# Nanobody mutations against a rosid J domain-containing protein

The target is a J domain-containing protein from rosids, and the sequence shown may be only one domain of it.

Target sequence: MQGDEARLLLGFPPDSRPTPSQIKAAYRKKVWESHPDLFPVHQKPSAESKFKLIAEAYACLQSGNSPTFICF

Starting nanobody (VHH, 118 residues): QVQLVESGGGLVRPGGSLRLSCAASGSLSDDSDMGWYRQAPGKQRELVARILDDDLINYADSVKGRFTISRDNAKNAVYLQMNSLKPEDTAVYYCNAGDLFDPDIDYWGQGTQVTVSS

Co-folded model of the target and the binder:
């Protein structure tokens, strides 16, 4: 996952340089919104997939904060 | 580990109110969330309300406007104010605590019975 993709998933502009605390606050909000228990049973798999992408985006931005950084 | 103890359940008439309390024994992280689930006989357990902080609160549609969740981090406690109670609210109510960063954190209380009956 590229760093600009990770920023977009957490709701940041792709050219932004969010601080570690801004990244954590965005993650908390995105994970909160995607909790599977908020959705009907037929929507739970989609919510779980989105949750995983948000978690990957957070891990990516913890590794680097450059728009072109590639997370492994 | 952490133990969750619920209190405040009981028998109440329709239109009445109850306040549930849940206290955690032990440490919860700053990223812990707390909430209330309920289960009526023969039904699946369902989310009632959950809270991370004052700005991050969820309610089930069936309780919006009637129930209010609040949290006291200094006491490691969560509360559920239940107003305008209906017979459909009859269930065992369970306190839950989890963590946004650690899926292995998933603590449950033993439950407290709420009965709404004429």
């Amino acid at each position: 996952m590229q760093g600009d993709e990770a920023r977009l998933l957490l709701g940041f502009p792709p050219d932004s340089r969010p601080t570690p605390s801004q990244i954590k606050a965005a993650y908390r909000k995105k994970v909160w919104e995607s909790h599977p228990d908020l959705f009907p049973v037929h929507q739970k798999p989609s919510a779980e997939s989105k949750f995983k992408l948000i978690a990957e985006a957070y891990a990516c931005l913890q590794s680097g904060n450059s728009p072109t950084f590639i997370c492994f | 580990q952490v133990q969750l103890v619920e209190s405040g359940g009981g028998l109440v008439r329709p239109g009445g109110s109850l306040r549930l309390s849940c206290a955690a024994s032990g440490s919860l992280s700053d990223d812990s969330d707390m909430g209330w689930y309920r289960q009526a006989p023969g039904k699946q357990r369902e989310l009632v309300a959950r809270i991370l902080d004052d700005d991050l609160i969820n309610y089930a549609d069936s309780v919006k406007g009637r129930f209010t969740i609040s949290r006291d981090n200094a006491k490691n406690a969560v509360y559920l104010q239940m107003n305008s109670l209906k017979p459909e609210d009859t269930a065992v109510y369970y306190c839950n605590a989890g963590d946004l960063f650690d899926p292995d954190i998933d603590y449950w209380g033993q439950g407290t019975q709420v009965t709404v009956s004429s």

The site comprises the target's helical residues Tyr27, Arg28, Lys29, Val31, Trp32 and Phe51, together with its loop residues His35, Pro36, Asp37 and Leu38. Every structure and outcome here is computed, and none is measured.

Numbering is sequential along each chain and follows no antibody scheme. Target residues are marked as such, and all others belong to the nanobody. Each mutant is compared with the parent sequence, meaning the best design up to that point.

## 1. p.Asp33Phe and p.Asp99His

This mutant is more likely to bind, by the model, and becomes the parent sequence. The starting nanobody cannot be placed reliably on the target, whereas Phe33 in CDR1 now rests against target Trp32. His99 in CDR3 finds no consistent partner. An aromatic ring plausibly suits tryptophan better than a carboxylate does, but the two mutations cannot be credited separately.

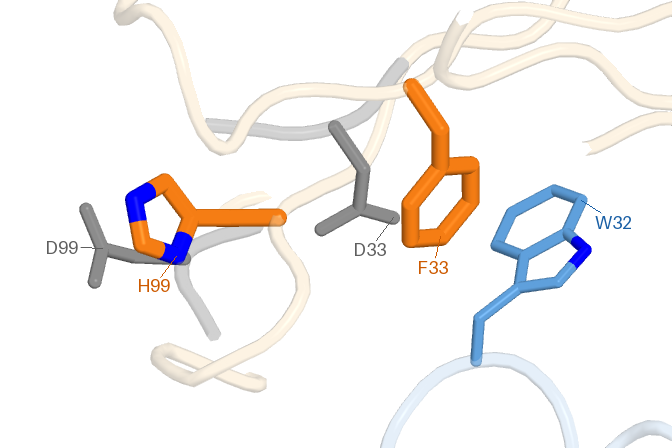
Close-up of p.Asp33Phe and p.Asp99His with target Trp32, showing old side chains in gray, new ones in orange and target residues in blue. Here and below, any dashes link polar atoms that lie close in one sampled model; the text follows the consensus of the predictions, so the two can differ.

## 2. p.Pro103Tyr

Computed binding is essentially unchanged, and the parent sequence stays. Pro103 in CDR3 has no stable contact at this stage. Tyrosine reaches target His35 and Pro36, but touching this loop brings no evident benefit.

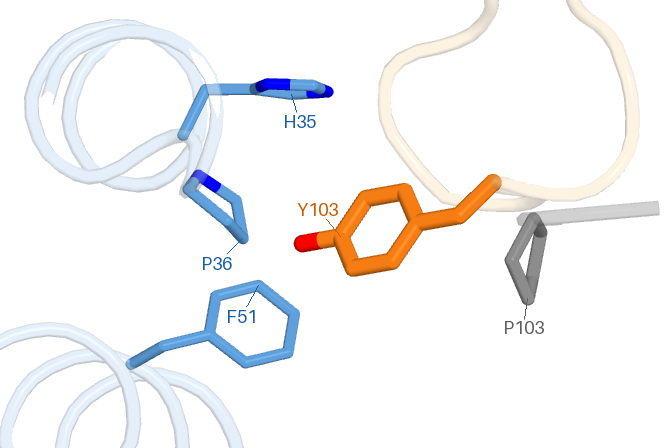
Close-up of p.Pro103Tyr with target His35, Pro36 and Phe51.

## 3. p.Asp55Glu and p.Asp106Ser

The pair is predicted to strengthen binding and is carried forward. Neither position 55 in CDR2 nor 106 in CDR3 holds a contact before or after, so the effect appears indirect. Elsewhere, Phe33 gains contact with target His35, the His99 backbone hydrogen-bonds to that histidine, and Arg50 hydrogen-bonds to the backbone of target Trp32. The Asp30 backbone loses its bond to target Arg28.

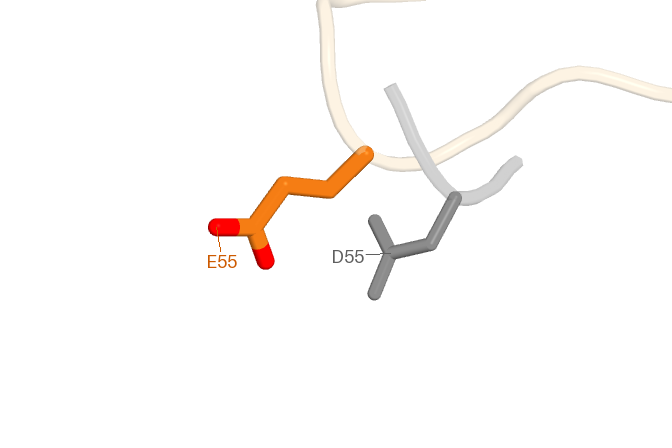
Close-up of p.Asp55Glu, with no target residue near enough to draw.

## 4. p.Arg50Pro

Computed binding goes up, and Pro50 joins the parent sequence. This CDR2 proline keeps arginine's contacts with target Trp32 and Leu38 but not its hydrogen bond. Phe33 and framework Leu47 now reach target Leu38, and framework Tyr37 hydrogen-bonds to the backbone of target Asp37.

The compact ring may let the framework approach the target loop. That would offset the loss of the Asp53 salt bridge to target Arg28 and of the Asn58 contacts with target Trp32.

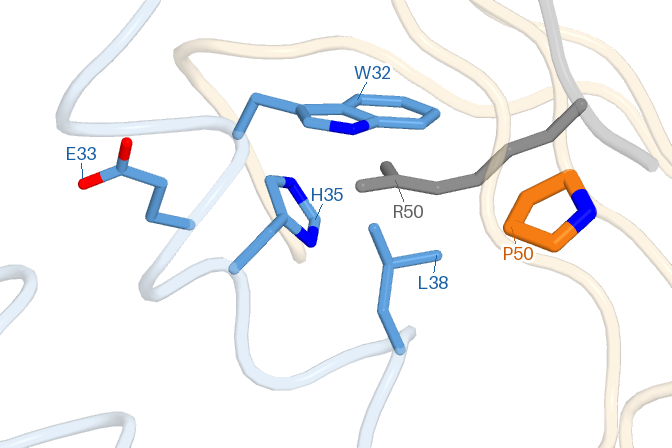
Close-up of p.Arg50Pro with target Trp32, Glu33, His35 and Leu38.

## 5. p.Leu52Met and p.Leu56Ile

This CDR2 mutant is predicted to bind more weakly and is dropped. Both leucines lie against target Trp32. Met52 maintains that contact, but Ile56, which branches closer to the backbone, does not. Poorer coverage of the tryptophan may be the cause, although neither mutation is isolated. Asp53 regains its salt bridge to target Arg28 without rescuing the mutant.

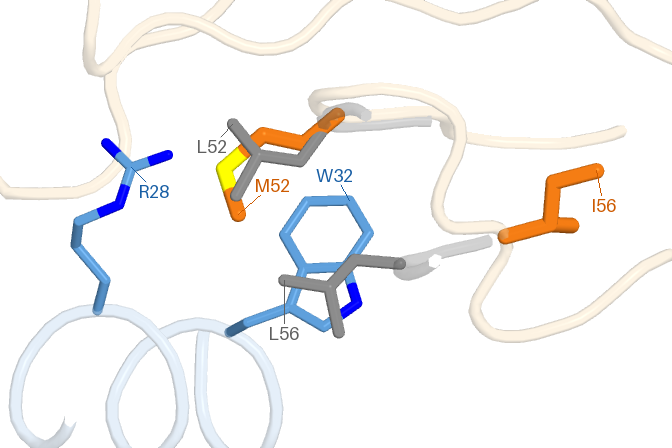
Close-up of p.Leu52Met and p.Leu56Ile with target Arg28 and Trp32.

## 6. p.Phe33Tyr and p.Leu52Phe

Together these are predicted to be severely damaging, so the parent sequence stands. Phe52 adds target Arg28 to its contact with target Trp32, but Tyr33 keeps only the tryptophan, losing target His35 and Leu38. The His99 backbone bond to target His35 also disappears, as do the Pro103 contacts with target His35 and Pro36. Extra bulk around the tryptophan may push the nanobody away from the loop.

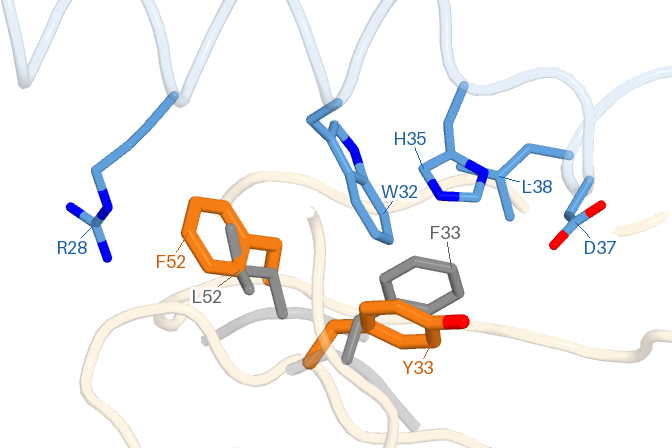
Close-up of p.Phe33Tyr and p.Leu52Phe with target Arg28, Trp32, His35, Asp37 and Leu38.

## 7. p.Phe101Asp

The mutation is predicted to be tolerated, with no clear gain, and is not kept. Phe101 in CDR3 lies across target Lys24, Tyr27, Arg28 and Val31, whereas aspartate only hydrogen-bonds to target Tyr27. Leu100 also leaves target Trp32. Polar bonding and new contacts from Asp53 and Leu56 to target Arg28 may compensate for the lost packing.

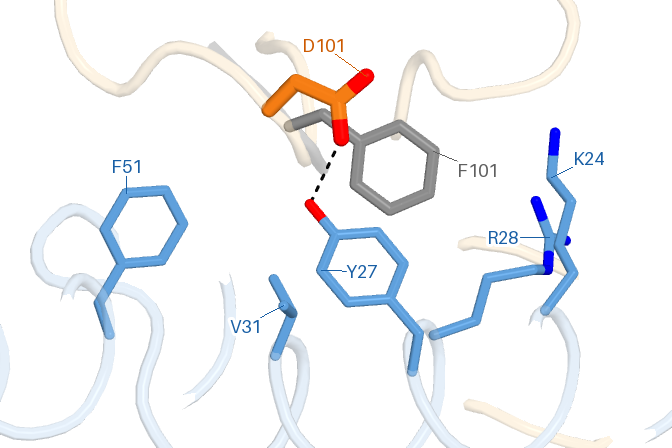
Close-up of p.Phe101Asp with target Lys24, Tyr27, Arg28, Val31 and Phe51.

## 8. p.Leu100Asp and p.Pro103Glu

By the model, this mutant is far less likely to bind, and it is discarded. In the parent sequence, Leu100 nestles against target Arg28, Val31 and Trp32, with a backbone hydrogen bond to target His35. Pro103 meets target His35, Pro36 and Phe51. With both acidic residues in CDR3, no reliable binding arrangement emerges. Burying carboxylates against these largely nonpolar surfaces is probably costly, though either mutation could dominate.

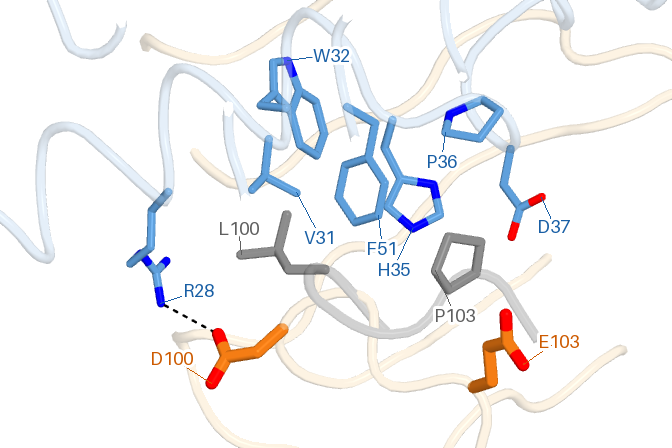
Close-up of p.Leu100Asp and p.Pro103Glu with target Arg28, Val31, Trp32, His35, Pro36, Asp37 and Phe51.

## 9. p.Pro103Tyr

Computed binding goes down sharply, and proline stays. Tyrosine touches the same target residues, His35, Pro36 and Phe51, and the Asp30 backbone gains a bond to target Arg28, so the contacts do not explain the drop. In mutant 2, the proline being replaced was not engaged. Now that it is, its small size or rigid backbone may matter.

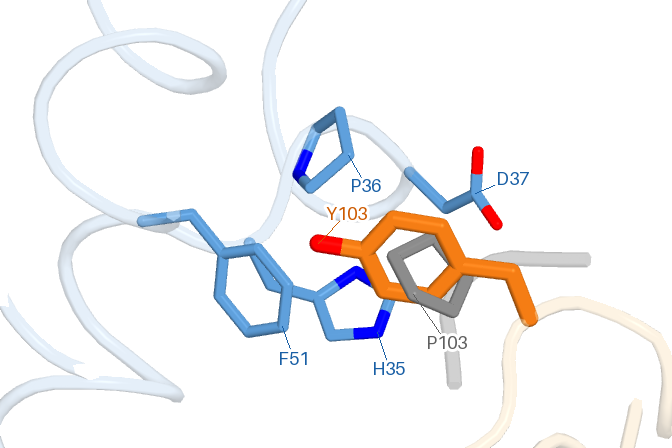
Close-up of p.Pro103Tyr with target His35, Pro36, Asp37 and Phe51.

## 10. p.Phe101Trp

Tryptophan is predicted to weaken binding and is not adopted. It retains phenylalanine's contacts with target Tyr27, Arg28 and Val31 but loses target Lys24. Aspartate gives up that contact without penalty, so an awkward fit of the larger ring is the likelier cause.

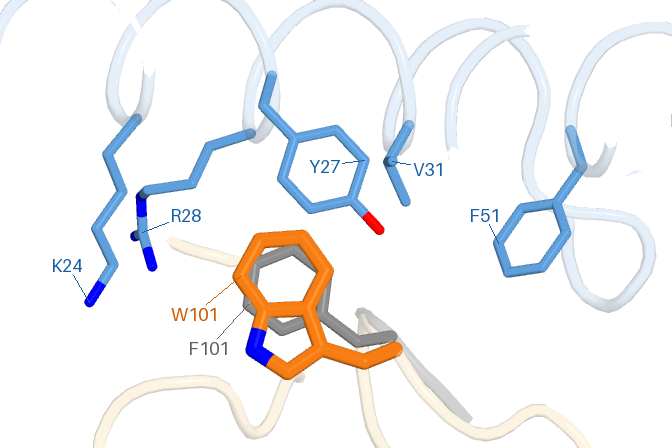
Close-up of p.Phe101Trp with target Lys24, Tyr27, Arg28, Val31 and Phe51.

## 11. p.Asp30Glu and p.Phe101Leu

The predicted effect is neutral, leaving the parent sequence in place. Asp30 in CDR1 only grazes target Arg28, while the longer glutamate forms a salt bridge with target Lys24. Leu101 retains just target Tyr27 from phenylalanine's partners. The gain and loss may cancel, or both may be minor.

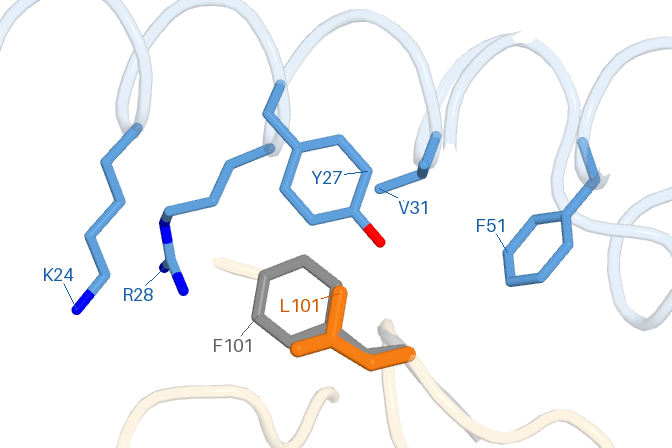
Close-up of p.Phe101Leu with target Lys24, Tyr27, Arg28, Val31 and Phe51.

## 12. p.Leu56Val and p.His99Tyr

Computed binding holds roughly level, and neither mutation is retained. Val56 loses target Trp32, but Ile57 takes up contact with it. Tyr99 preserves the bond to target His35, consistent with an interaction made through the nanobody backbone. Asp30 and Asp53 gain polar contacts with target Arg28, while Phe33 loses target Leu38.

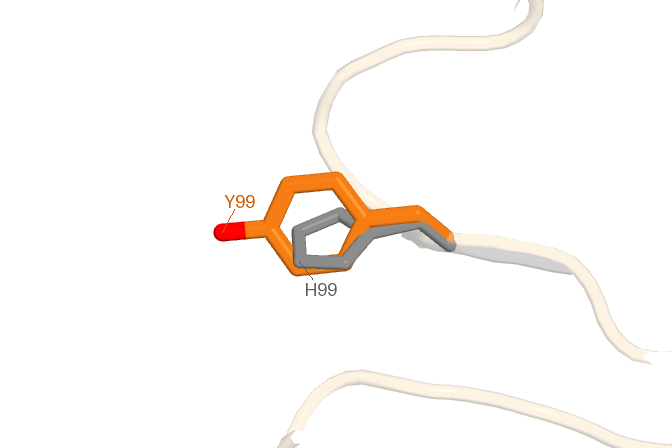
Close-up of p.His99Tyr, with no target residue near enough to draw.

## 13. p.Asp31Asn and p.Phe101Tyr

This combination is predicted to be advantageous and becomes the parent sequence. Asp31 in CDR1 forms salt bridges with target Lys24 and Arg28, whereas neutral Asn31 merely brushes the arginine. Tyr101 keeps only target Tyr27 and Val31, and Phe33 loses target Leu38. Asp53 recovers its salt bridge to target Arg28, but that also happens in mutants that do not improve. The contacts leave the gain unexplained.

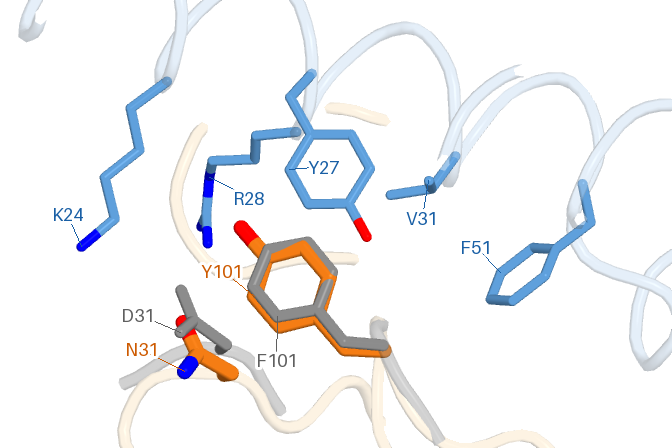
Close-up of p.Asp31Asn and p.Phe101Tyr with target Lys24, Tyr27, Arg28, Val31 and Phe51.

## 14. p.Pro103Tyr

In the updated parent sequence, this mutation is predicted to weaken binding greatly and is rejected. Tyrosine contacts target His35 and Phe51 but loses target Pro36, while the Leu100 backbone gains a bond to target His35. Mutant 9 suffers despite keeping target Pro36, so shape or rigidity is a more plausible explanation than that lost contact.

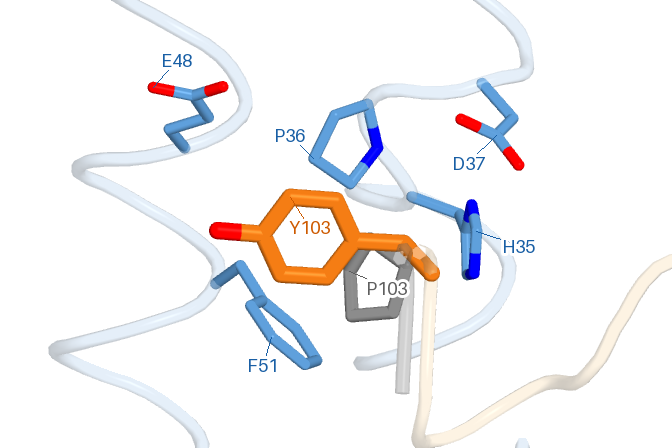
Close-up of p.Pro103Tyr with target His35, Pro36, Asp37, Glu48 and Phe51.

## 15. p.Pro50Arg and p.Leu56Ile

The mutant is about as likely to bind as the parent sequence, by the model, and does not replace it. Arg50 keeps target Trp32 and Leu38 and restores the hydrogen bond to the tryptophan's backbone. Ile56 keeps target Trp32 but loses target Lys29.

Asn58 re-engages target Trp32 and Tyr37 touches target Leu38, while Asp53 loses its salt bridge and Pro103 leaves target His35. Proline's earlier advantage at position 50 may therefore depend on the surrounding sequence.

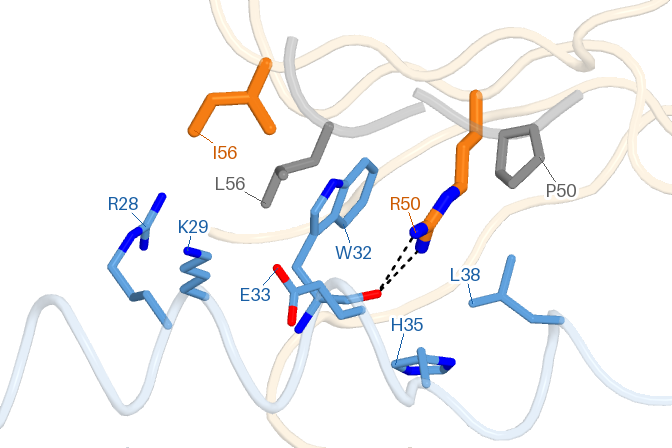
Close-up of p.Pro50Arg and p.Leu56Ile with target Arg28, Lys29, Trp32, Glu33, His35 and Leu38.

## 16. p.Asn58Asp

Little change in binding is predicted, and asparagine remains. Asn58 in CDR2 has only a glancing contact with target Leu38, and aspartate has no lasting one, while Phe33 regains that leucine. The position seems peripheral enough to accept a charge.

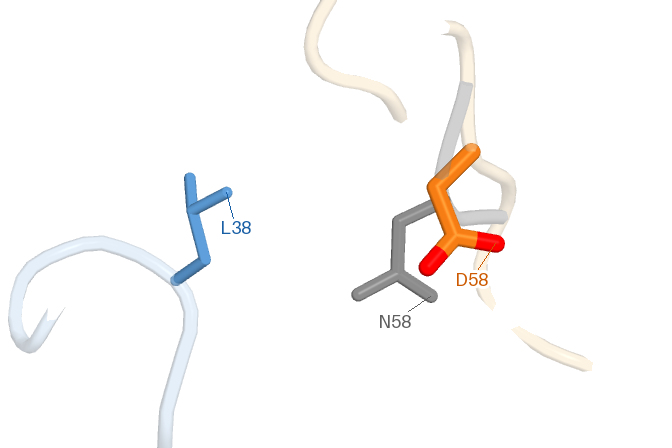
Close-up of p.Asn58Asp with target Leu38.

## 17. p.Leu56Ile and p.Pro103Tyr

This mutant is predicted to bind much more weakly and is set aside. Ile56 loses target Lys29 and Trp32, while Tyr103 keeps proline's contacts with target His35, Pro36 and Phe51. Because p.Pro103Tyr alone causes a large predicted loss in this parent sequence, it is probably enough to explain the result.

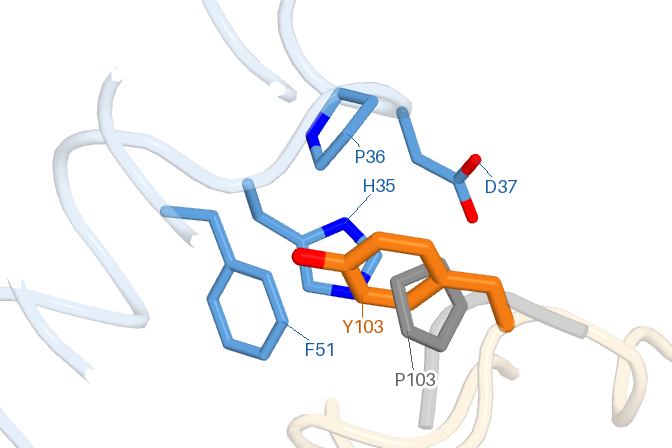
Close-up of p.Leu56Ile and p.Pro103Tyr with target His35, Pro36, Asp37 and Phe51.

## Final design and target preferences

The best design is mutant 13, carrying p.Asp31Asn, p.Asp33Phe, p.Arg50Pro, p.Asp55Glu, p.Asp99His, p.Phe101Tyr and p.Asp106Ser. By the model, it is far more likely to bind than the starting nanobody, although confidence in its interface is only moderate.

Final sequence: QVQLVESGGGLVRPGGSLRLSCAASGSLSDNSFMGWYRQAPGKQRELVAPILDDELINYADSVKGRFTISRDNAKNAVYLQMNSLKPEDTAVYYCNAGHLYDPDISYWGQGTQVTVSS

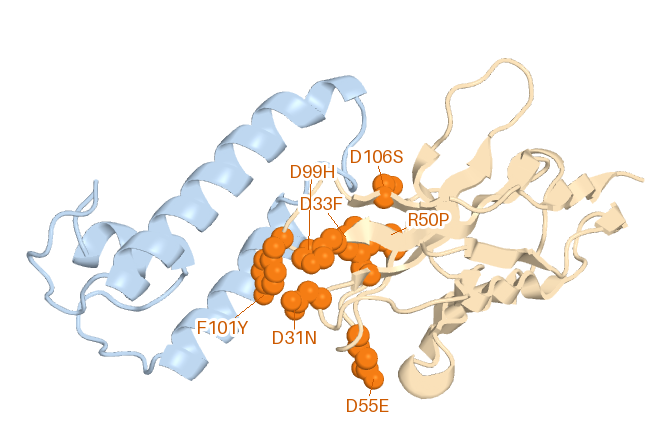
The final complex, with the target in pale blue, the nanobody in pale orange and side chains that differ from the start as orange spheres.

The predictions favor nonpolar side chains around target Trp32, supplied by Phe33, Pro50, Leu52, Leu56 and Leu100, with arginine a possible alternative at position 50. On the target loop, they favor compact Pro103 against His35, Pro36 and nearby Phe51, while the nanobody's Leu47 and Pro50 cover target Leu38. Polar support comes from Tyr37 to the backbone of target Asp37, from the position 99 backbone to target His35, and from acidic Asp53 to target Arg28. Position 101, beside target Tyr27 and Val31, carries tyrosine but appears to accept smaller residues.

The predictions argue against tryptophan at 101, and against tyrosine at 103 once its proline engages the target. They also disfavor acidic residues at 100 and 103 together, Tyr33 with Phe52, and Met52 with Ile56. Added salt bridges do not reliably improve computed binding, so the priority is a close nonpolar fit around target Trp32 and the neighboring loop.